Side-chain preferences of a nanobody against an addiction module antidote protein

A phenylalanine on a strand near the N terminus marks the site examined on the target, an addiction module antidote protein. Nearby helices add aromatic, small nonpolar and charged side chains. All structures and binding effects described here are predicted rather than measured.

Target sequence: MTTKTTLFDAADYLDTPERQVAYITAALKSGDADFVRDALGLVARARGMADIAKKAGLNRESLYKALGETGNPEFGTVMRIVNALGLTLSARQAPSGPAPKRRRTA

Starting nanobody sequence: QVQLVESGGGLVQAGGSLRLSCAASGLPFELSIVAWFRRAPGKEREFVAAIINIDGGTYYADSVKGRFTISRDHAKNTVSLQMNSLRPEDTAVYYCAAIRLKGARVLDEESEYNYWGQGTRVTVSA

In silico complex, binder last:
């Protein structure tokens, strides 16, 4: 077996509360529900799925399904998970779009 | 929808330098891993370098360490590959590839990457 060579696991990166919050914040800024679900799932995994499920009032199977690759949890479920992670949500004005495709300036 | 567009390829003499750029859209930049792969004529595509955009961590193939530098620009959602001390064996089509920062990844394995650019050709003349 030839093992190449750099394994990167996002859950190992998420080893502090500050990194966990930064990661979820980046996902929320994306505006993409799939990225938000995935970020909550990675942070829940880093914290311990059984513990987070208990705090959210879910069995572990339900938490895995809600945060799985094809999950589409109800918003109420999302909020219970956010609260179980010890987080609150707040809103701010989204930035005016930068010019991501404006590449021609010198 | 995710789109990766490479630029900066061209013809350069051995010992020269080139800077490739990869503009990414449709994928949240901080939530991505971006890599460069290359395919030389008659060879399989091989890993060159990768960057983990959330923290800037970098990884390089041994054949390019010390000569190539991968970097990111958050403001422009671009990843660049600075290629110095180029050699004829660096001649290849260079591809930008990306994947979401999710779970465990083998950074130098091309099958890990879901999104690919069309490639930009680099020719290094003797």
């Amino acid at each position: 077996m030839t093992t190449k060579t750099t394994l990167f696991d996002a859950a190992d990166y998420l080893d502090t509360p500050e990194r966990q919050v930064a990661y979820i914040t980046a996902a929320l800024k994306s505006g993409d529900a799939d990225f938000v679900r995935d970020a909550l799932g990675l942070v829940a995994r880093a914290r311990g799925m059984a513990d987070i499920a208990k705090k959210a009032g879910l069995n572990r199977e339900s938490l895995y399904k809600a945060l799985g690759e094809t999950g589409n949890p109800e918003f109420g479920t999302v909020m219970r998970i956010v609260n179980a992670l010890g987080l609150t949500l707040s809103a701010r004005q989204a930035p005016s779009g930068p010019a991501p495709k404006r590449r021609r300036t010198a | 929808q995710v789109q990766l567009v490479e630029s900066g390829g061209g013809l350069v003499q051995a010992g020269g330098s080139l800077r490739l750029s990869c503009a990414a859209s449709g994928l949240p930049f901080e939530l991505s891993i971006v890599a460069w792969f290359r395919r030389a004529p008659g060879k399989e595509r091989e890993f060159v370098a990768a960057i983990i955009n959330i923290d800037g961590g970098t990884y390089y193939a041994d054949s390019v360490k010390g000569r190539f530098t991968i970097s990111r620009d958050h403001a422009k959602n671009t990843v660049s590959l600075q290629m110095n001390s180029l050699r004829p064996e660096d001649t290849a089509v260079y591809y930008c590839a990306a994947i979401r920062l999710k779970g465990a990844r083998v950074l130098d394995e091309e099958s890990e990457y879901n999104y690919w650019g069309q490639g930009t050709r680099v020719t290094v003349s003797a």

Numbering runs sequentially along each chain, without an antibody scheme. Swaps are made in the binder's parent sequence, meaning the best design so far.

The first mutant carries Y59->R in CDR2. The starting design has no reliably placed complex, so Y59 has no assignable partners. The mutant ranks about level with it and is equally unplaced, leaving the parent sequence unchanged.

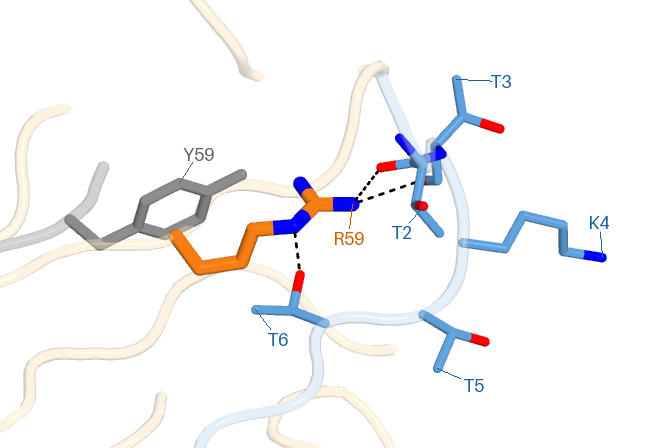
Y59->R near target T2 to T6, with the old side chain gray, the new one orange and target residues blue. In every panel, a dashed line is a polar contact in that particular model; the text goes by what most predictions agree on, which may be fewer bonds.

R100->L/D108->N removes two CDR3 charges, neither with a defined contact. The ranking hardly moves. The binding mode remains uncertain, and neither swap is kept.

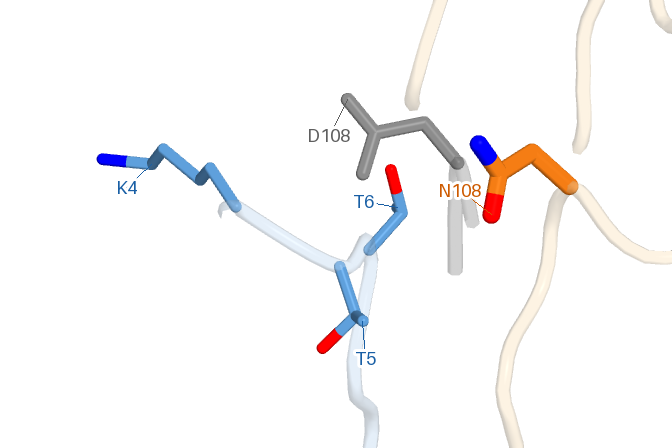
D108->N beside target K4, T5 and T6.

I54->L exchanges a CDR2 residue, also without defined partners, for its isomer. The predicted gain is large, and this mutant becomes the parent sequence. The nanobody now adopts a definite position, with L54 against target R19, A22 and Y23. Leucine branches farther from the backbone than isoleucine, which may fit this helical surface better.

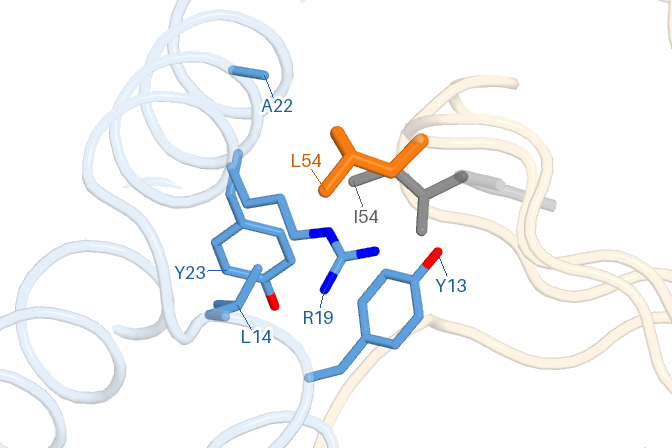
I54->L with target Y13, L14, R19, A22 and Y23.

In Y59->K/R100->I, the old tyrosine touches target T6, while the arginine lies against target F35 and forms a salt bridge with target D38. The mutant scores far below the parent sequence. Neither new residue holds a contact, and binder L107 and D108 lose target T6 and T5, respectively. Removing the charge pair is a plausible cost, although the two swaps cannot be separated.

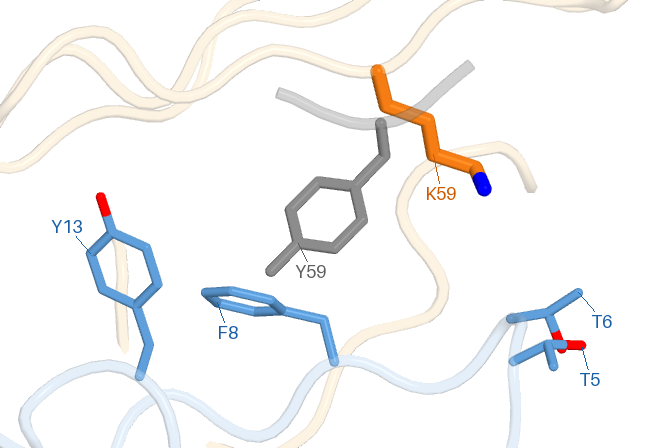
Y59->K with target T5, T6, F8 and Y13.

L101->I alters a CDR3 leucine that touches target F8 and Y23 and hydrogen-bonds to the latter through its backbone. A large predicted loss follows. Isoleucine keeps these interactions, and only the contact of binder D108 with target T5 disappears, so the contacts do not readily explain the size of the drop.

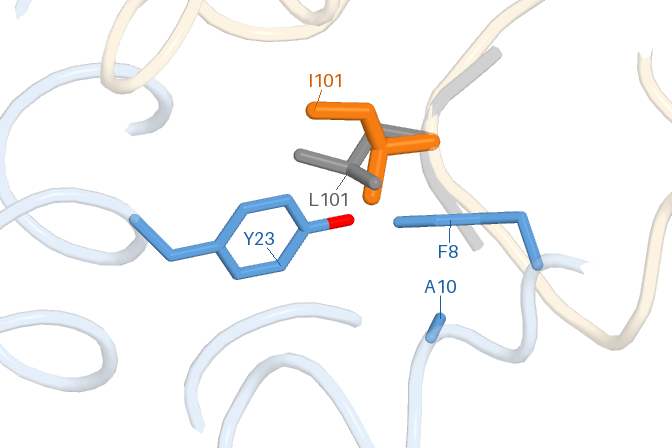
L101->I among target F8, A10 and Y23.

S32->Y enlarges a CDR1 residue that has no consistent target partner. This mutant ranks higher and is carried forward. Y32 reaches target F35, probably covering nonpolar surface that serine leaves exposed. Elsewhere, binder Y59 gains target F8 and binder L101 gains target A10.

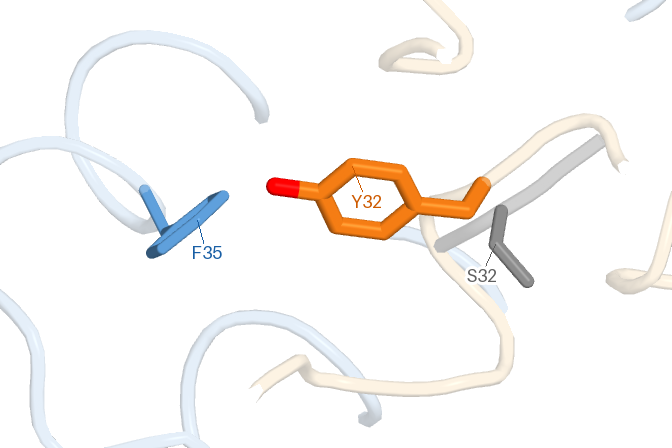
S32->Y beside target F35.

V34->M/R105->L changes a CDR1 valine with no stable target contact and a CDR3 arginine that rests on target F8 and pairs with its backbone. The mutant scores above the parent sequence, and both swaps are retained. M34 stays out of contact, L105 preserves both interactions, and binder K102 and A104 now pack against target D38 and D9, respectively. Leucine may suit the aromatic ring better, but an indirect contribution from methionine is also possible.

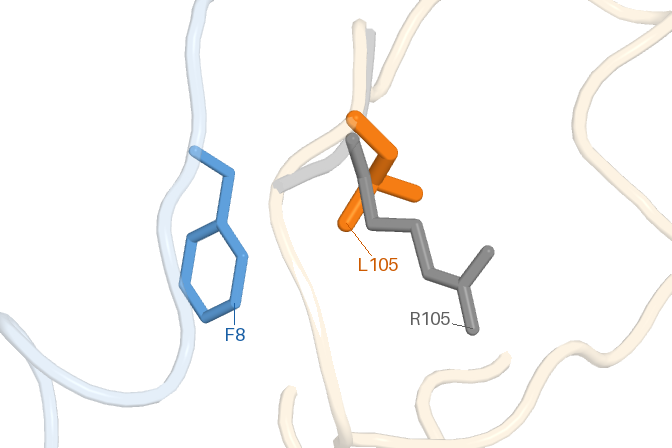
R105->L beside target F8.

L107->N/D108->H replaces two CDR3 residues that hydrogen-bond to the backbone of target T6, with the leucine also covering target T6 and F8. The pair ranks lower. N107 only grazes target T6, H108 meets target T5, and binder A104 loses target D9. Loosened pairing along the target's N-terminal segment is the likely cause.

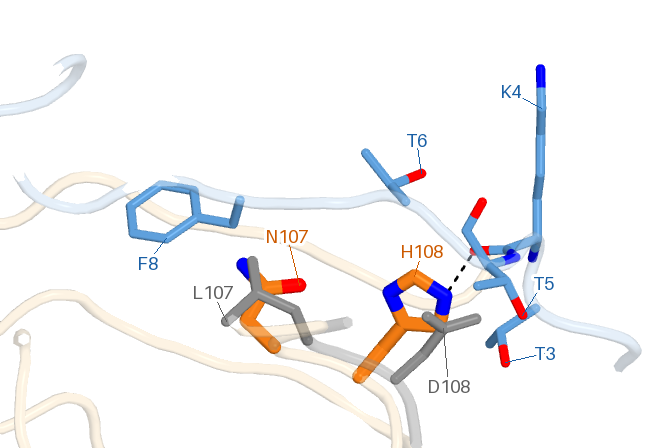
L107->N/D108->H with target T3 to T6 and F8.

L101->I is tried again in the updated parent sequence, where the leucine touches target A10 as well as F8 and Y23. It again ranks far lower. Isoleucine keeps F8 and Y23 but misses A10. Binder K102 loses its salt bridge to target D38 and binder Y59 leaves target F8, although binder L54 gains target Y13. Together, the two results suggest that branching next to the backbone fits poorly here.

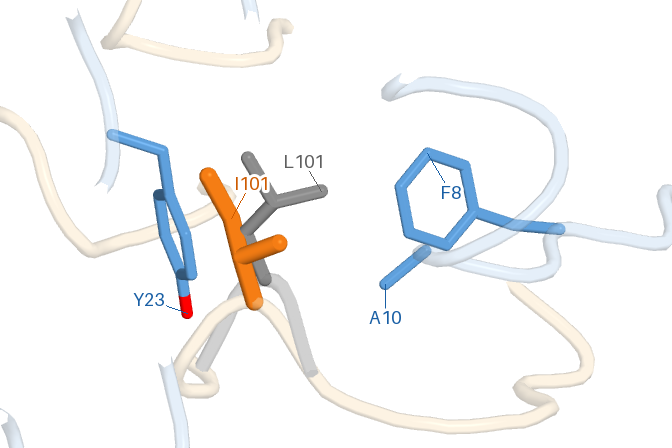
L101->I with target F8, A10 and Y23.

I52->V shortens a CDR2 side chain lying against target F8 and Y13. The result is essentially a tie, and I52 stays. Valine reaches both rings, so the extra carbon appears dispensable.

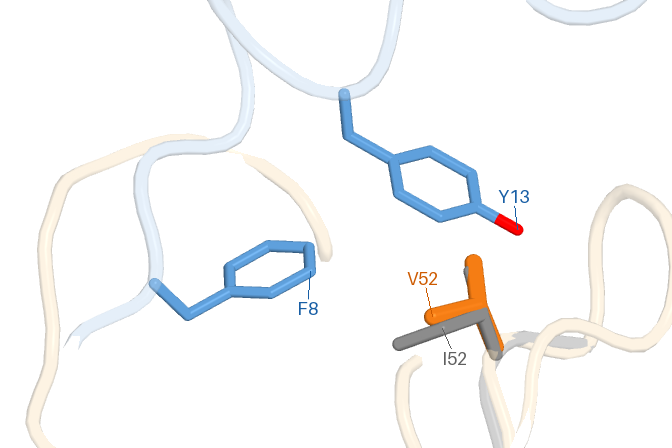
I52->V beside target F8 and Y13.

L31->V/L107->I changes two leucines. L31 in CDR1 nestles among target Y23, A26, A27 and F35, while L107 touches target T6 and F8. The predicted loss is large. V31 no longer reaches A27, and I107 loses F8 while keeping its backbone bond to T6. Binder P28 and L54 also shed contacts, and binder K65 approaches the like-charged target K4. Either new side chain may lack the reach or shape of leucine.

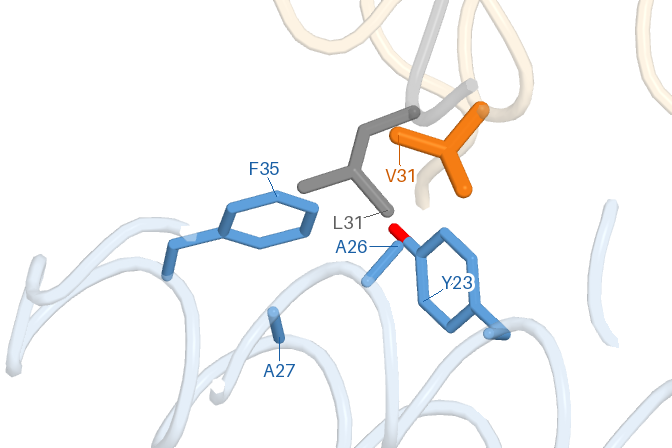
L31->V among target Y23, A26, A27 and F35.

L54->M puts a longer, unbranched chain where leucine now touches target A22 and Y23. It scores far below the parent sequence. Methionine keeps both partners and adds target Y13, but binder E30 loses target A26 and binder K102 loses target D38. Since isoleucine also fares poorly, this position seems to depend on leucine's shape rather than hydrophobicity alone.

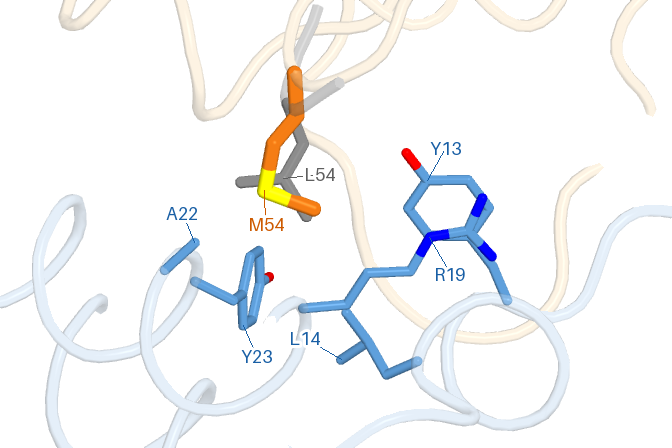
L54->M with target Y13, L14, R19, A22 and Y23.

P28->V/Y59->E replaces a CDR1 proline resting on target S30 and F35 and the tyrosine adjoining target F8. This mutant ranks lower. V28 keeps the proline's partners and adds target A26, whereas E59 makes no lasting contact and binder D108 loses its hydrogen bond to target T6. Lost aromatic packing or a more flexible CDR1 could be responsible.

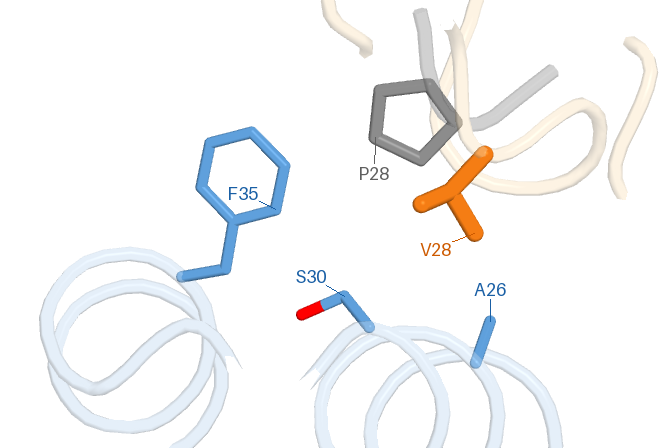
P28->V near target A26, S30 and F35.

L105->Q/L107->S substitutes polar residues for two leucines that flank target F8 and pair with the backbones of target F8 and T6, respectively. The outcome is a large predicted loss. The nanobody can no longer be placed reliably, suggesting that nonpolar side chains in this stretch help to hold the backbone pairing in position.

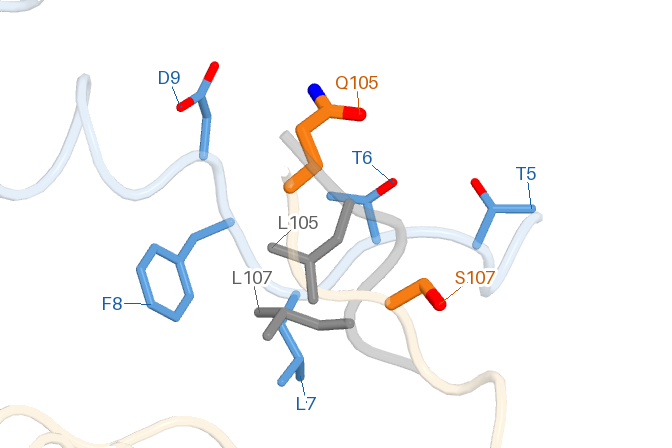
L105->Q/L107->S along target T5 to D9.

E109->D shortens an acidic CDR3 residue with no persistent target contact. The ranking is practically unchanged, and the parent sequence keeps E109. D109 touches target K4, but this peripheral contact apparently adds little.

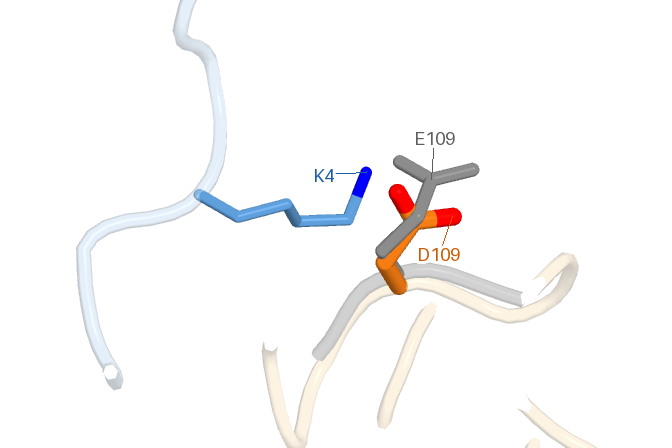
E109->D beside target K4.

I52->P/L105->R alters the isoleucine touching target F8 and Y13 and the leucine lying on target F8. The mutant ranks far lower. P52 keeps only F8, and R105 retains the backbone bond without the packing. Binder P28 and E30 lose their contacts, while binder L31 gains target S30 and binder R100 forms a salt bridge with target D32. Because earlier well-placed designs accommodate R105, distortion of CDR2 by proline is plausible, though not tested alone.

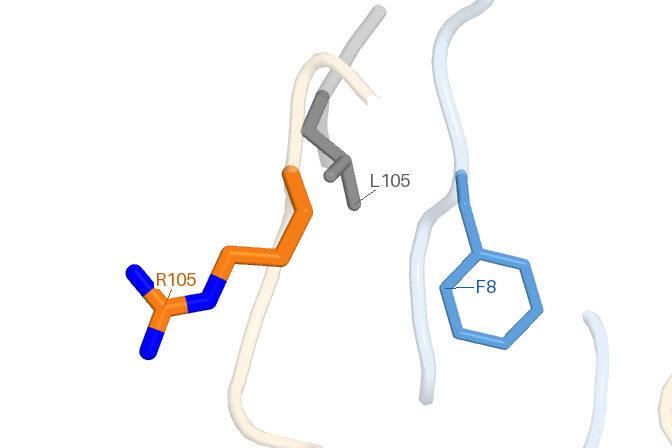
L105->R beside target F8.

The best design overall is S32->Y/V34->M/I54->L/R105->L, which ranks far above the start and has a confidently predicted interface.

Final nanobody sequence: QVQLVESGGGLVQAGGSLRLSCAASGLPFELYIMAWFRRAPGKEREFVAAIINLDGGTYYADSVKGRFTISRDHAKNTVSLQMNSLRPEDTAVYYCAAIRLKGALVLDEESEYNYWGQGTRVTVSA

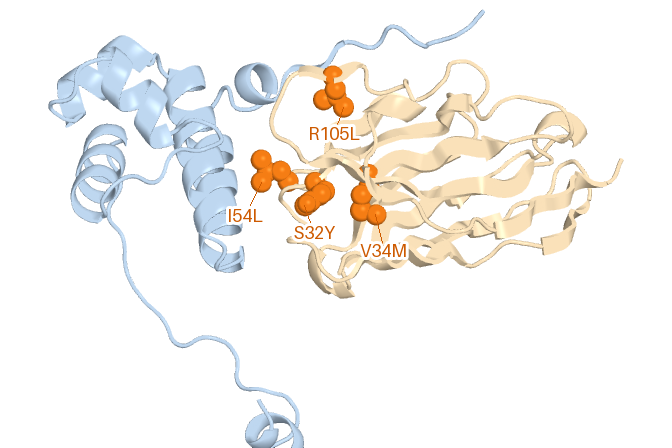
The final complex, with the target pale blue, the binder pale orange and the side chains that differ from the start as orange spheres.

The predictions favor a binder that surrounds target F8 with nonpolar and aromatic side chains, here I33, I52, Y59, L101, L105 and L107. They also favor an extended CDR3, in which binder G103, L105 and L107 pair with the backbone of target A10, F8 and T6. On the helices, binder L54 covers target A22 and Y23, and binder P28, L31 and Y32 gather around target F35. Salt bridges complete the modelled interface, joining binder R100 and K102 to target D38 and binder D55 to target R19.

The clearest preferences, from single swaps, are leucine at binder positions 54 and 101 and tyrosine over serine at 32, while 52 accepts valine and 109 accepts aspartate. Paired swaps suggest, less firmly, keeping leucine at 31, 105 and 107, tyrosine at 59 and arginine at 100. The predictions disfavor isoleucine or methionine at 54 and isoleucine at 101, and probably also proline at 52, a charge at 59 and polar replacements for the leucines along the target strand.